# A nanobody against archaeal ribonuclease P protein component 4

The surface covered by this nanobody spanned part of a helix, a stretch of β-sheet and the neighboring loops of archaeal ribonuclease P protein component 4. It offered positively charged arginines, exposed leucines and backbone groups available for hydrogen bonding.

Target sequence: MARKLRQAKIKRIAAERMQILLNEAFKVYRRDIRLASRYVSLAFEISKRSRVKMPKLLKYVLCRKCGSFLVPGLTMSTRIVSSPHRYVEIRCLNCGNVRRIPLK

Starting nanobody: EVQLVESGGGLVQPGGSLRLSCAASDYSSSINSMGWYRQAPGKGREFVAAINLSGSAYYADSVKGRFTISRDNSKNTVYLQMNSLRAEDTAVYYCAAIDRRYKTISYWGQGTQVTVSS

Here is the predicted structure of the unmutated complex.
């Protein structure tokens, strides 16, 4: 029981730290994109080390193939595709990886 | 520190062509992707084209079919061939590069003016 409670606390702290890093990245990315990229990368490393699932937002700002920090209009391109279903196509401009996010 | 130097801008008539060049100063750098962005007066900077080390190229929808990006890896240089130029292509064109160490745009050039006017 005590061991499980300590592990739950450690994972909760890790989740809080990842969210703090993401918030800081969004505050600074316009003036210091390198620092924002470092915050996002650190949040990802915390997720890997602690085995805590990444927040949804982290999954969208990090290229799954090359790890680039994805900023619309700068490091990623987007377009809306309507046929046969509506989705957003996101392309990483560093490695070319494409991700499709369904629209309803 | 890596320096990006653009050249090839100028004044052209609608329907004309220009070729922009961007050379990176550091052959030992960890630059992976290079590309072009542009900024018209009173507007934000927008993506134009990018090319990675493997030669895969990506374009904004507004320039597809008219612009071609290419790369000479032996010279760390990228080129932007701009054909069928239109007035809305008028902007300062900036070269940018993504460094693998920072995983995002790490270097910007000074910009070169492209003006399309009759």
């Amino acid at each position: 029981m005590a061991r499980k409670l300590r592990q739950a606390k450690i994972k909760r702290i890790a989740a809080e730290r990842m969210q703090i890093l993401l918030n800081e990245a969004f505050k600074v990315y316009r003036r210091d994109i390198r620092l924002a990229s470092r915050y996002v990368s650190l949040a990802f490393e915390i997720s890997k080390r602690s085995r805590v699932k990444m927040p949804k937002l982290l999954k969208y700002v990090l290229c799954r193939k090359c790890g680039s920090f994805l900023v619309p209009g700068l490091t990623m391109s987007t377009r809306i595709v309507s046929s046969p279903h509506r989705y957003v196509e996101i392309r990483c401009l560093n490695c070319g990886n494409v991700r499709r996010i369904p629209l309803k | 520190e890596v320096q990006l130097v653009e050249s090839g801008g100028g004044l052209v008539q609608p329907g004309g062509s220009l070729r922009l060049s961007c050379a990176a100063s550091d052959y030992s750098s960890s630059i992976n992707s290079m590309g072009w962005y542009r900024q018209a007066p009173g507007k934000g900077r927008e993506f134009v084209a990018a090319i990675n080390l493997s030669g895969s190229a990506y374009y904004a929808d507004s320039v597809k079919g008219r612009f071609t990006i290419s790369r000479d890896n032996s010279k760390n240089t990228v080129y932007l061939q701009m054909n069928s130029l239109r007035a809305e292509d008028t902007a300062v064109y900036y070269c940018a590069a993504i460094d693998r160490r920072y995983k995002t745009i790490s270097y910007w050039g000074q910009g070169t003016q492209v003006t399309v006017s009759s």

All structures were predicted, and every verdict on binding was computed from them, not measured. Numbering runs sequentially along each chain and follows no antibody scheme. Each step added mutations to the best binder so far, called the reference.

At the start, the binder's third variable loop, CDR3, reached target Arg34 and Ser37 on the helix. CDR1 met target Leu93 and Asn94, CDR2 lay against target Arg91, and framework residues Tyr37 and Trp108 covered target Leu74.

## CDR3 and the target helix

Step 1 combined S33V, R101Y and Y102E. Binder Ser33 had hydrogen-bonded to the backbone of target Leu93 and touched Asn94, while binder Arg101 had no lasting partner. Binder Tyr102 had rested on target Arg34, its backbone bonding to target Ser37. The set was predicted to strengthen binding and became the reference.

Glu102 formed a salt bridge with target Arg34, Val33 only grazed the target, and Tyr101 stayed free. Binder Asn32 and Phe47 gained hydrogen bonds to the target backbone, while Tyr58 and Lys103 lost such bonds. Pairing an acid with arginine plausibly helped, but no mutation was tested alone.

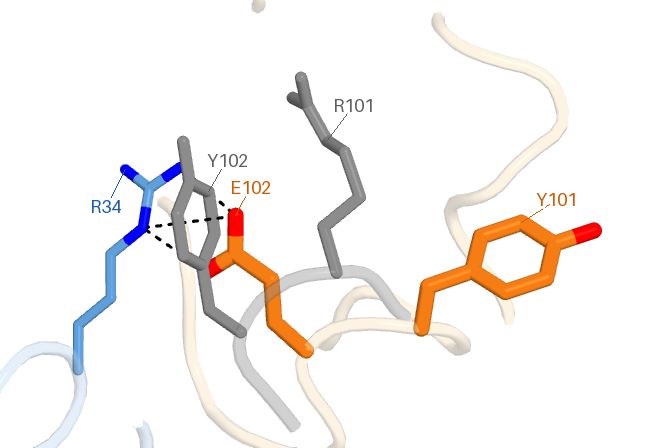
Y102E and R101Y with target Arg34, showing old side chains in gray, new ones in orange and target residues in blue. Each close-up shows one of several predicted models, with close polar atoms joined by dashes; the text goes by what most predictions agree on, which may be fewer bonds.

Step 2 made S30R, N52L and E102Y. Of the old residues, only Glu102 had a steady partner, target Arg34. By the model, the variant was about as likely to bind as the reference, which was kept. Tyr102 lay against target Arg34 and Arg38 and regained its backbone bond to target Ser37. Leu52 reached target Cys95, and binder Tyr101 bonded to target Arg38. These gains may have offset losing the salt bridge and the hydrogen bonds from binder Phe47 and Thr104.

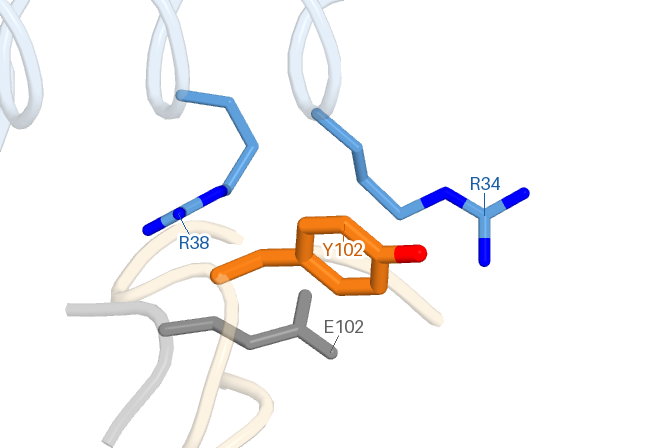
E102Y with target Arg34 and Arg38.

## The sheet and the loops beside it

Step 3 introduced N32T, Y58N and S106D. Binder Asn32 had bonded to the backbone of target Asn94, Tyr58 had leaned on target Arg91, and Ser106 had made a backbone hydrogen bond to target Arg34. The mutations were expected to reduce affinity sharply. The binder could not be placed reliably, so its new contacts were unknown. An acid near target Arg34 was evidently not enough to sustain this combination.

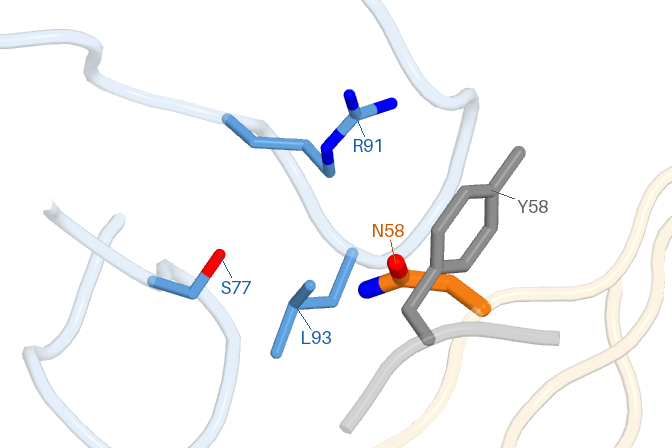
Y58N with target Ser77, Arg91 and Leu93.

In step 4 the mutations were Y58D, K103Y and I105W. Binder Tyr58 had touched target Arg91, Lys103 had hydrogen-bonded to target Ser68 and the Cys66 backbone, and Ile105 had sat against target Leu74. This variant was far less likely to bind, by the model. No trustworthy arrangement emerged, perhaps because two bulky rings crowded CDR3.

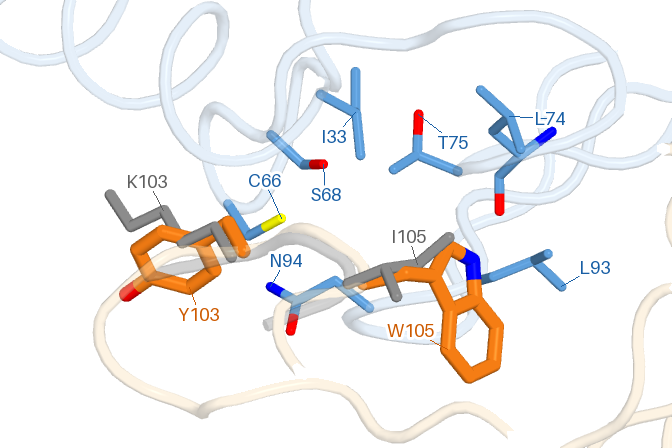
K103Y and I105W overlaid on the reference pose, with target Cys66, Ser68, Leu74 and their neighbors.

Step 5 tried V33A, E102Y and I105P. Binder Val33 had brushed target Leu93 and Asn94, Glu102 had paired with target Arg34, and Ile105 had met target Leu74. The result was computed to be strongly unfavorable. Ala33 skimmed target Leu93, Tyr102 bonded to the helix and Pro105 still touched target Leu74, but binder Thr104 and Ser106 lost their hydrogen bonds to the helix. Proline restricts the backbone and may have displaced these immediate neighbors. Tyr102 was a weaker suspect, having been tolerated in step 2.

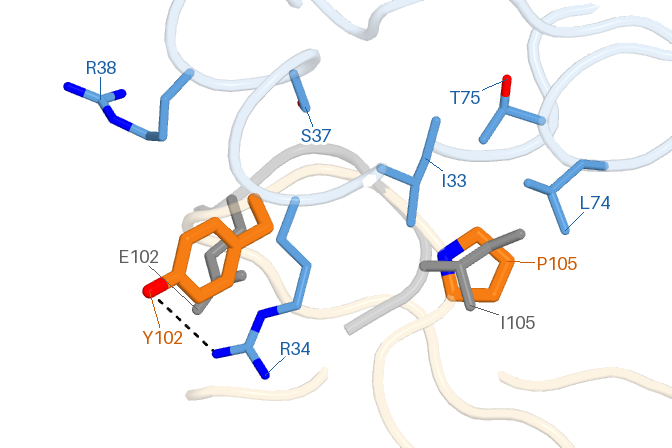
E102Y and I105P with target Ile33, Arg34, Ser37, Arg38, Leu74 and Thr75.

Step 6 brought E102D, K103S and I105N, at positions that had engaged target Arg34, the Cys66–Ser68 loop and Leu74, respectively. Together they were predicted to weaken binding greatly. The complex was too uncertain to read. Shorter side chains may have fallen short of their partners, and polar asparagine would be a poor match for leucine.

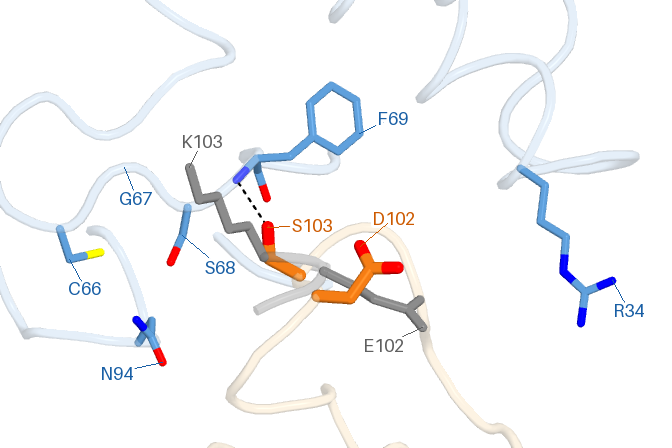
K103S and E102D with target Arg34, Cys66 through Phe69, and Asn94.

## Between target Asn94 and the helix

Step 7 joined N32T, D99Q and T104Y. Binder Asn32 had bonded to target Asn94, which Asp99 only skimmed. Binder Thr104 had nestled against target Arg34 and Ser37, hydrogen-bonding to the latter. The trio was expected to hurt badly, and it yielded no dependable binding geometry. Tyrosine may have been too large for threonine's place, although N32T had also been present in step 3.

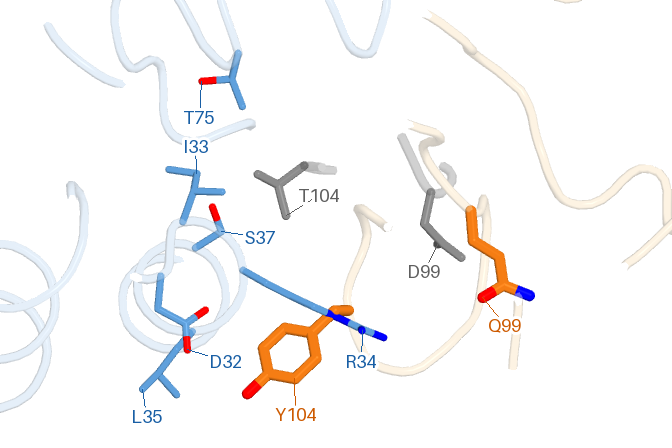
T104Y and D99Q overlaid on the reference pose, with target residues including Ile33, Arg34 and Ser37.

Step 8 consisted of N32L, R100T and E102D. Binder Asn32 had bonded to the backbone of target Asn94, Arg100 had lightly touched that same residue, and Glu102 had bridged to target Arg34. Affinity was expected to fall steeply. No reliable structure showed why, but leucine lacks asparagine's hydrogen-bonding amide, and aspartate has less reach than glutamate.

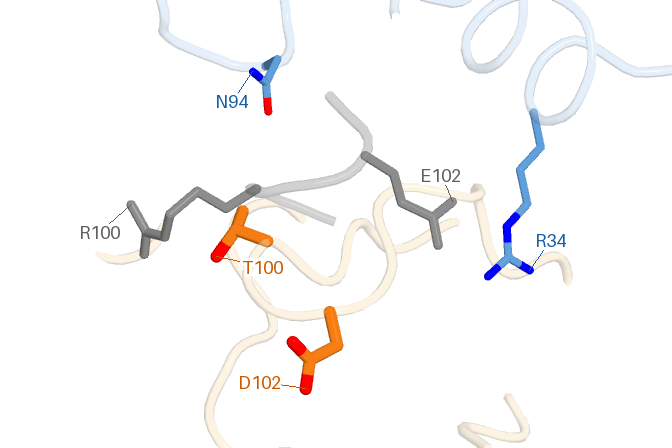
E102D and R100T overlaid on the reference pose, with target Arg34 and Asn94.

Step 9 altered consecutive residues through K103T, T104L and I105L. The originals had contacted the target's Cys66–Ser68 loop, helix and Leu74, in that order. The change was computed to be highly unfavorable, and the binder's position was left unresolved. Even with position 105 still hydrophobic, the loop may have needed the shapes and hydrogen bonds of its original side chains.

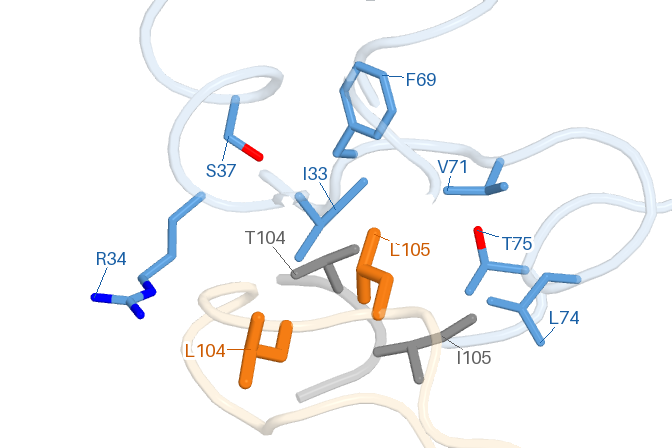
I105L and T104L with target residues including Arg34, Ser37 and Leu74.

## The rim near target Arg34

Step 10 made S28T, L53N and S106K. Binder Ser28 and Leu53 had no persistent contacts, while Ser106 had touched target Arg34 and bonded to it through the binder backbone. The mutations were expected to enhance affinity, and this variant became the reference.

Thr28 and Asn53 likewise found no steady partners. Lys106 lay against target Arg34 without the backbone bond, bringing two positive charges close together. The contacts did not explain the gain, and none of the mutations could be credited individually.

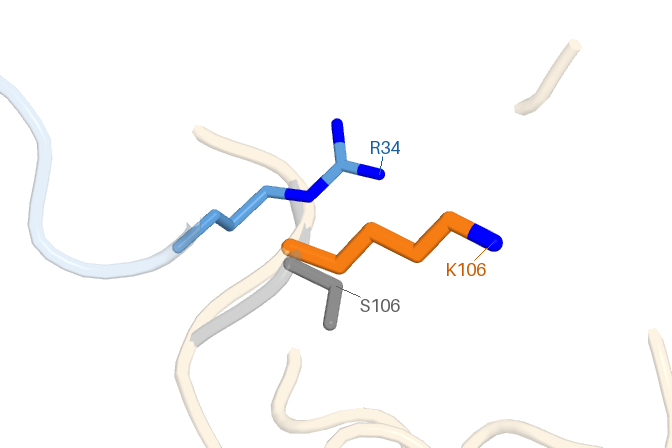
S106K with target Arg34.

## The strand at target Arg91 and the nearby leucines

Step 11 applied V33L, Y58Q and K103S. In the new reference, binder Val33 had rested on target Asn94 and Tyr58 on target Arg91, while Lys103 had held the target's Cys66–Ser68 loop. The model made this variant much less likely to bind. It had no convincing placement, possibly because both an aromatic surface and lysine's reach were gone.

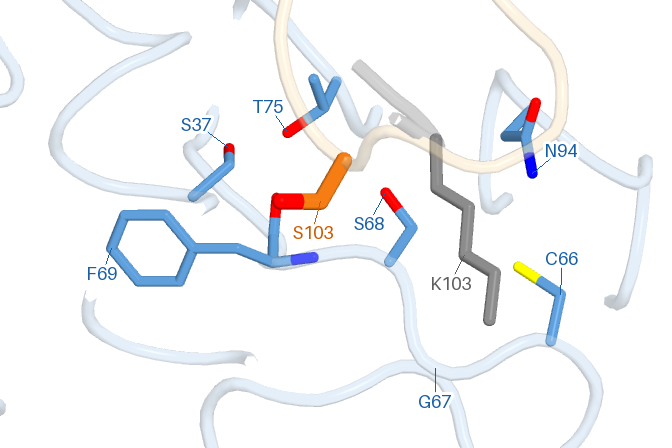
K103S overlaid on the reference pose, with target residues including Cys66, Gly67 and Ser68.

Step 12 tested Y58W, T104N and I105Y. Binder Tyr58 had contacted target Arg91, Thr104 had engaged target Arg34 and Ser37, and Ile105 had covered target Leu74. Binding was predicted to weaken greatly.

Trp58 spread across target Arg91 and Leu93 through Gly96, bonding to the Leu93 backbone. However, Asn104 bonded to target Asn94 in place of Ser37, Tyr105 left target Leu74, and binder Asn32 and Val33 lost their hold on target Asn94. Broader contact at one position apparently could not repay the disruption elsewhere.

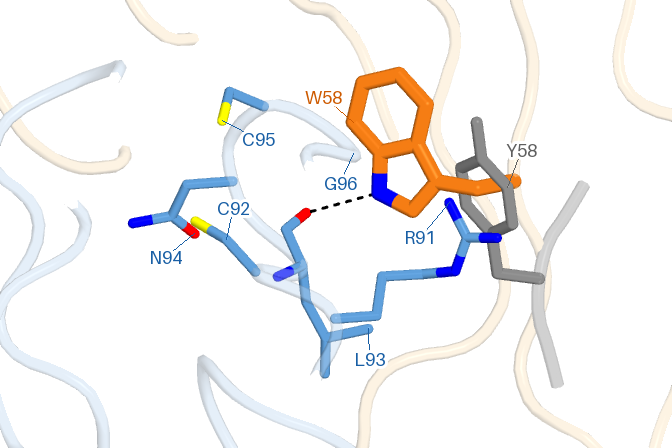
Y58W with target Arg91 through Gly96.

Step 13 grouped V33I, Y58W and E102Q, replacing residues that had met target Asn94, Arg91 and Arg34, respectively. These were expected to hurt severely, and no credible complex was found. Neutral glutamine could not keep the salt bridge, but step 2 had tolerated that loss, so the larger residues at 33 and 58 may have contributed.

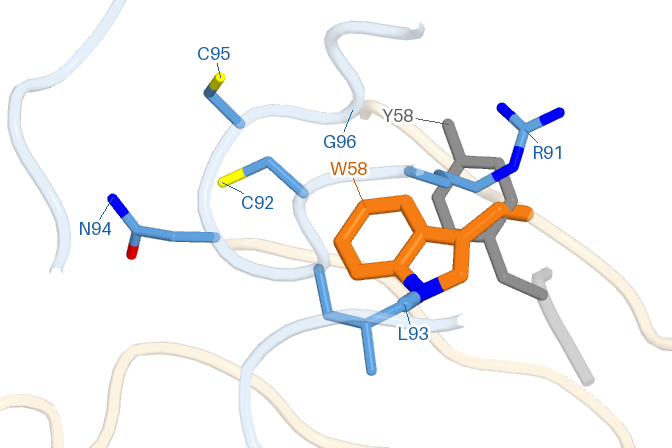
Y58W beside the target segment from Arg91 to Gly96.

Step 14 introduced Y58L, I98M and I105R. Binder Tyr58 had lain on target Arg91, Ile98 on target Leu93 and Asn94, and Ile105 on target Leu74. The combination was computed to be very unfavorable. Its contacts could not be assigned, but a charged arginine would be expected to fit poorly against a hydrophobic leucine.

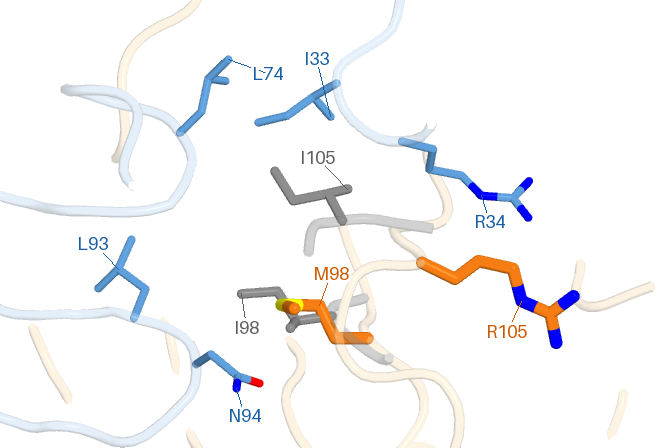
I105R and I98M overlaid on the reference pose, with target Ile33, Arg34, Leu74, Leu93 and Asn94.

## CDR1 and the target's Leu93–Asn94 loop

Step 15 carried N32P, Y58Q and I98V. Binder Asn32 had bonded to both the backbone and side chain of target Asn94, Tyr58 had touched target Arg91, and Ile98 had adjoined target Leu93 and Asn94. The set was expected to reduce affinity greatly. The binding geometry was uncertain, though proline could not have supplied the amide's bonds, and the smaller valine may have loosened the packing.

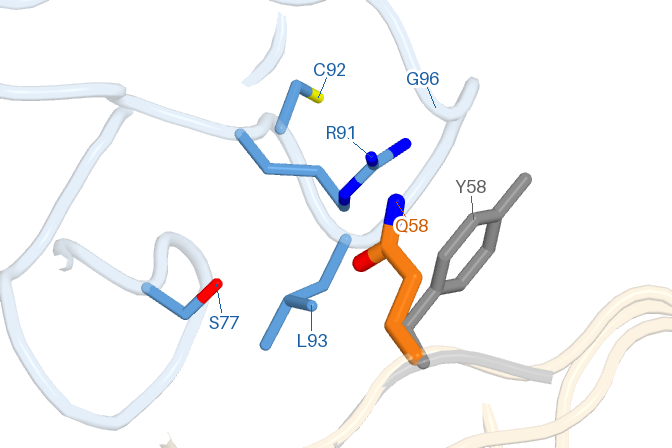
Y58Q overlaid on the reference pose, with target Ser77, Arg91, Cys92, Leu93 and Gly96.

Step 16 used N32F, K103Y and I105R, where the old residues had engaged target Asn94, the Cys66–Ser68 loop and Leu74. By the model, binding became far less likely. The nanobody found no well-defined position, perhaps because rings replaced flexible hydrogen-bonding side chains while a charge entered a hydrophobic contact.

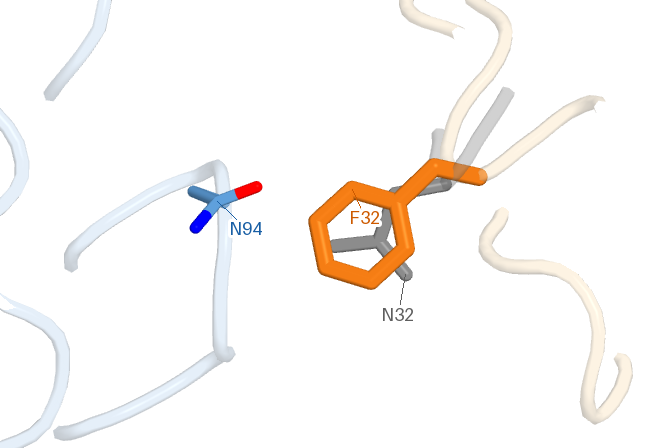
N32F overlaid on the reference pose, with target Asn94.

Step 17 restored starting residues through V33S, E102Y and K106S. Binder Val33 had touched target Asn94, while Glu102 and Lys106 had both met target Arg34. The reversal was predicted to weaken binding substantially. Ser33 regained its bond to the backbone of target Leu93, and Tyr102 and Ser106 lay against target Arg34. The salt bridge disappeared, as did the links from binder Ile98, Lys103 and Thr104 to target Leu93, Cys66 and the Ser37 hydrogen-bonding site, respectively. Since Tyr102 had been tolerated in step 2, the decline probably involved more than the missing charge pair.

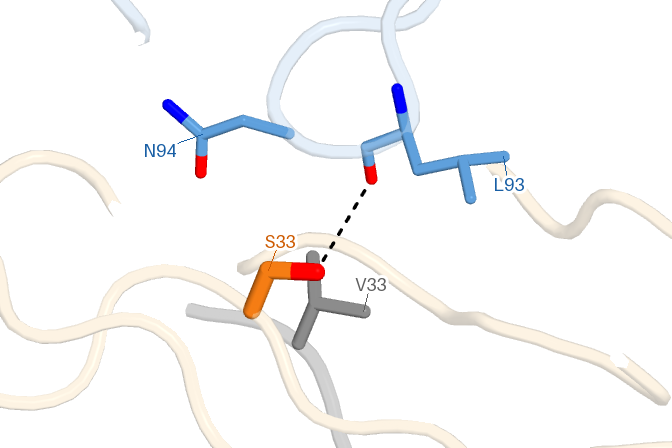
V33S with target Leu93 and Asn94.

## The whole interface

The best design overall came from step 10 and carried S28T, S33V, L53N, R101Y, Y102E and S106K. By the model, it was far more likely to bind than the starting nanobody, and its interface was predicted with confidence.

Final sequence: EVQLVESGGGLVQPGGSLRLSCAASDYTSSINVMGWYRQAPGKGREFVAAINNSGSAYYADSVKGRFTISRDNSKNTVYLQMNSLRAEDTAVYYCAAIDRYEKTIKYWGQGTQVTVSS

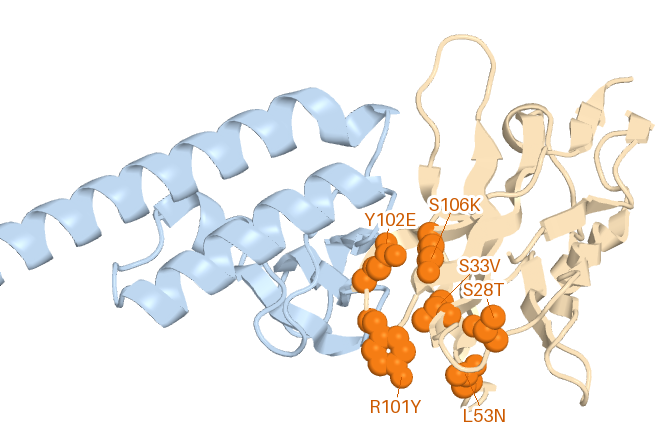
The final complex, with the target in pale blue, the binder in pale orange and side chains that differ from the start as orange spheres.

The predictions favored a hydrophobic center, with binder Ile105, Tyr37 and Trp108 around target Leu74, and binder Ile98 and Phe47 against target Leu93. The framework residues among these were never varied. Around that center, they favored the amide of Asn32 and compact Val33 at target Asn94, the ring of Tyr58 on target Arg91, the long Lys103 reaching the target Cys66 backbone, and the small, hydroxyl-bearing Thr104 at target Ser37. Acidic Glu102 suited target Arg34, although tyrosine served about equally well in one combination. Binder Thr28, Asn53, Tyr101 and Lys106 were carried along without a clear structural explanation.

The predictions argued against bulky, polar, charged or proline replacements for binder Ile105, against removing the hydrogen-bonding side chains at 32, 103 and 104, and against exchanging Tyr58 or Ile98. Every variant that altered one of these positions was computed to be much less favorable, even when the substitution was conservative. Because the mutations always came in groups, the predictions favored preserving this network as a whole, without showing that each member was indispensable.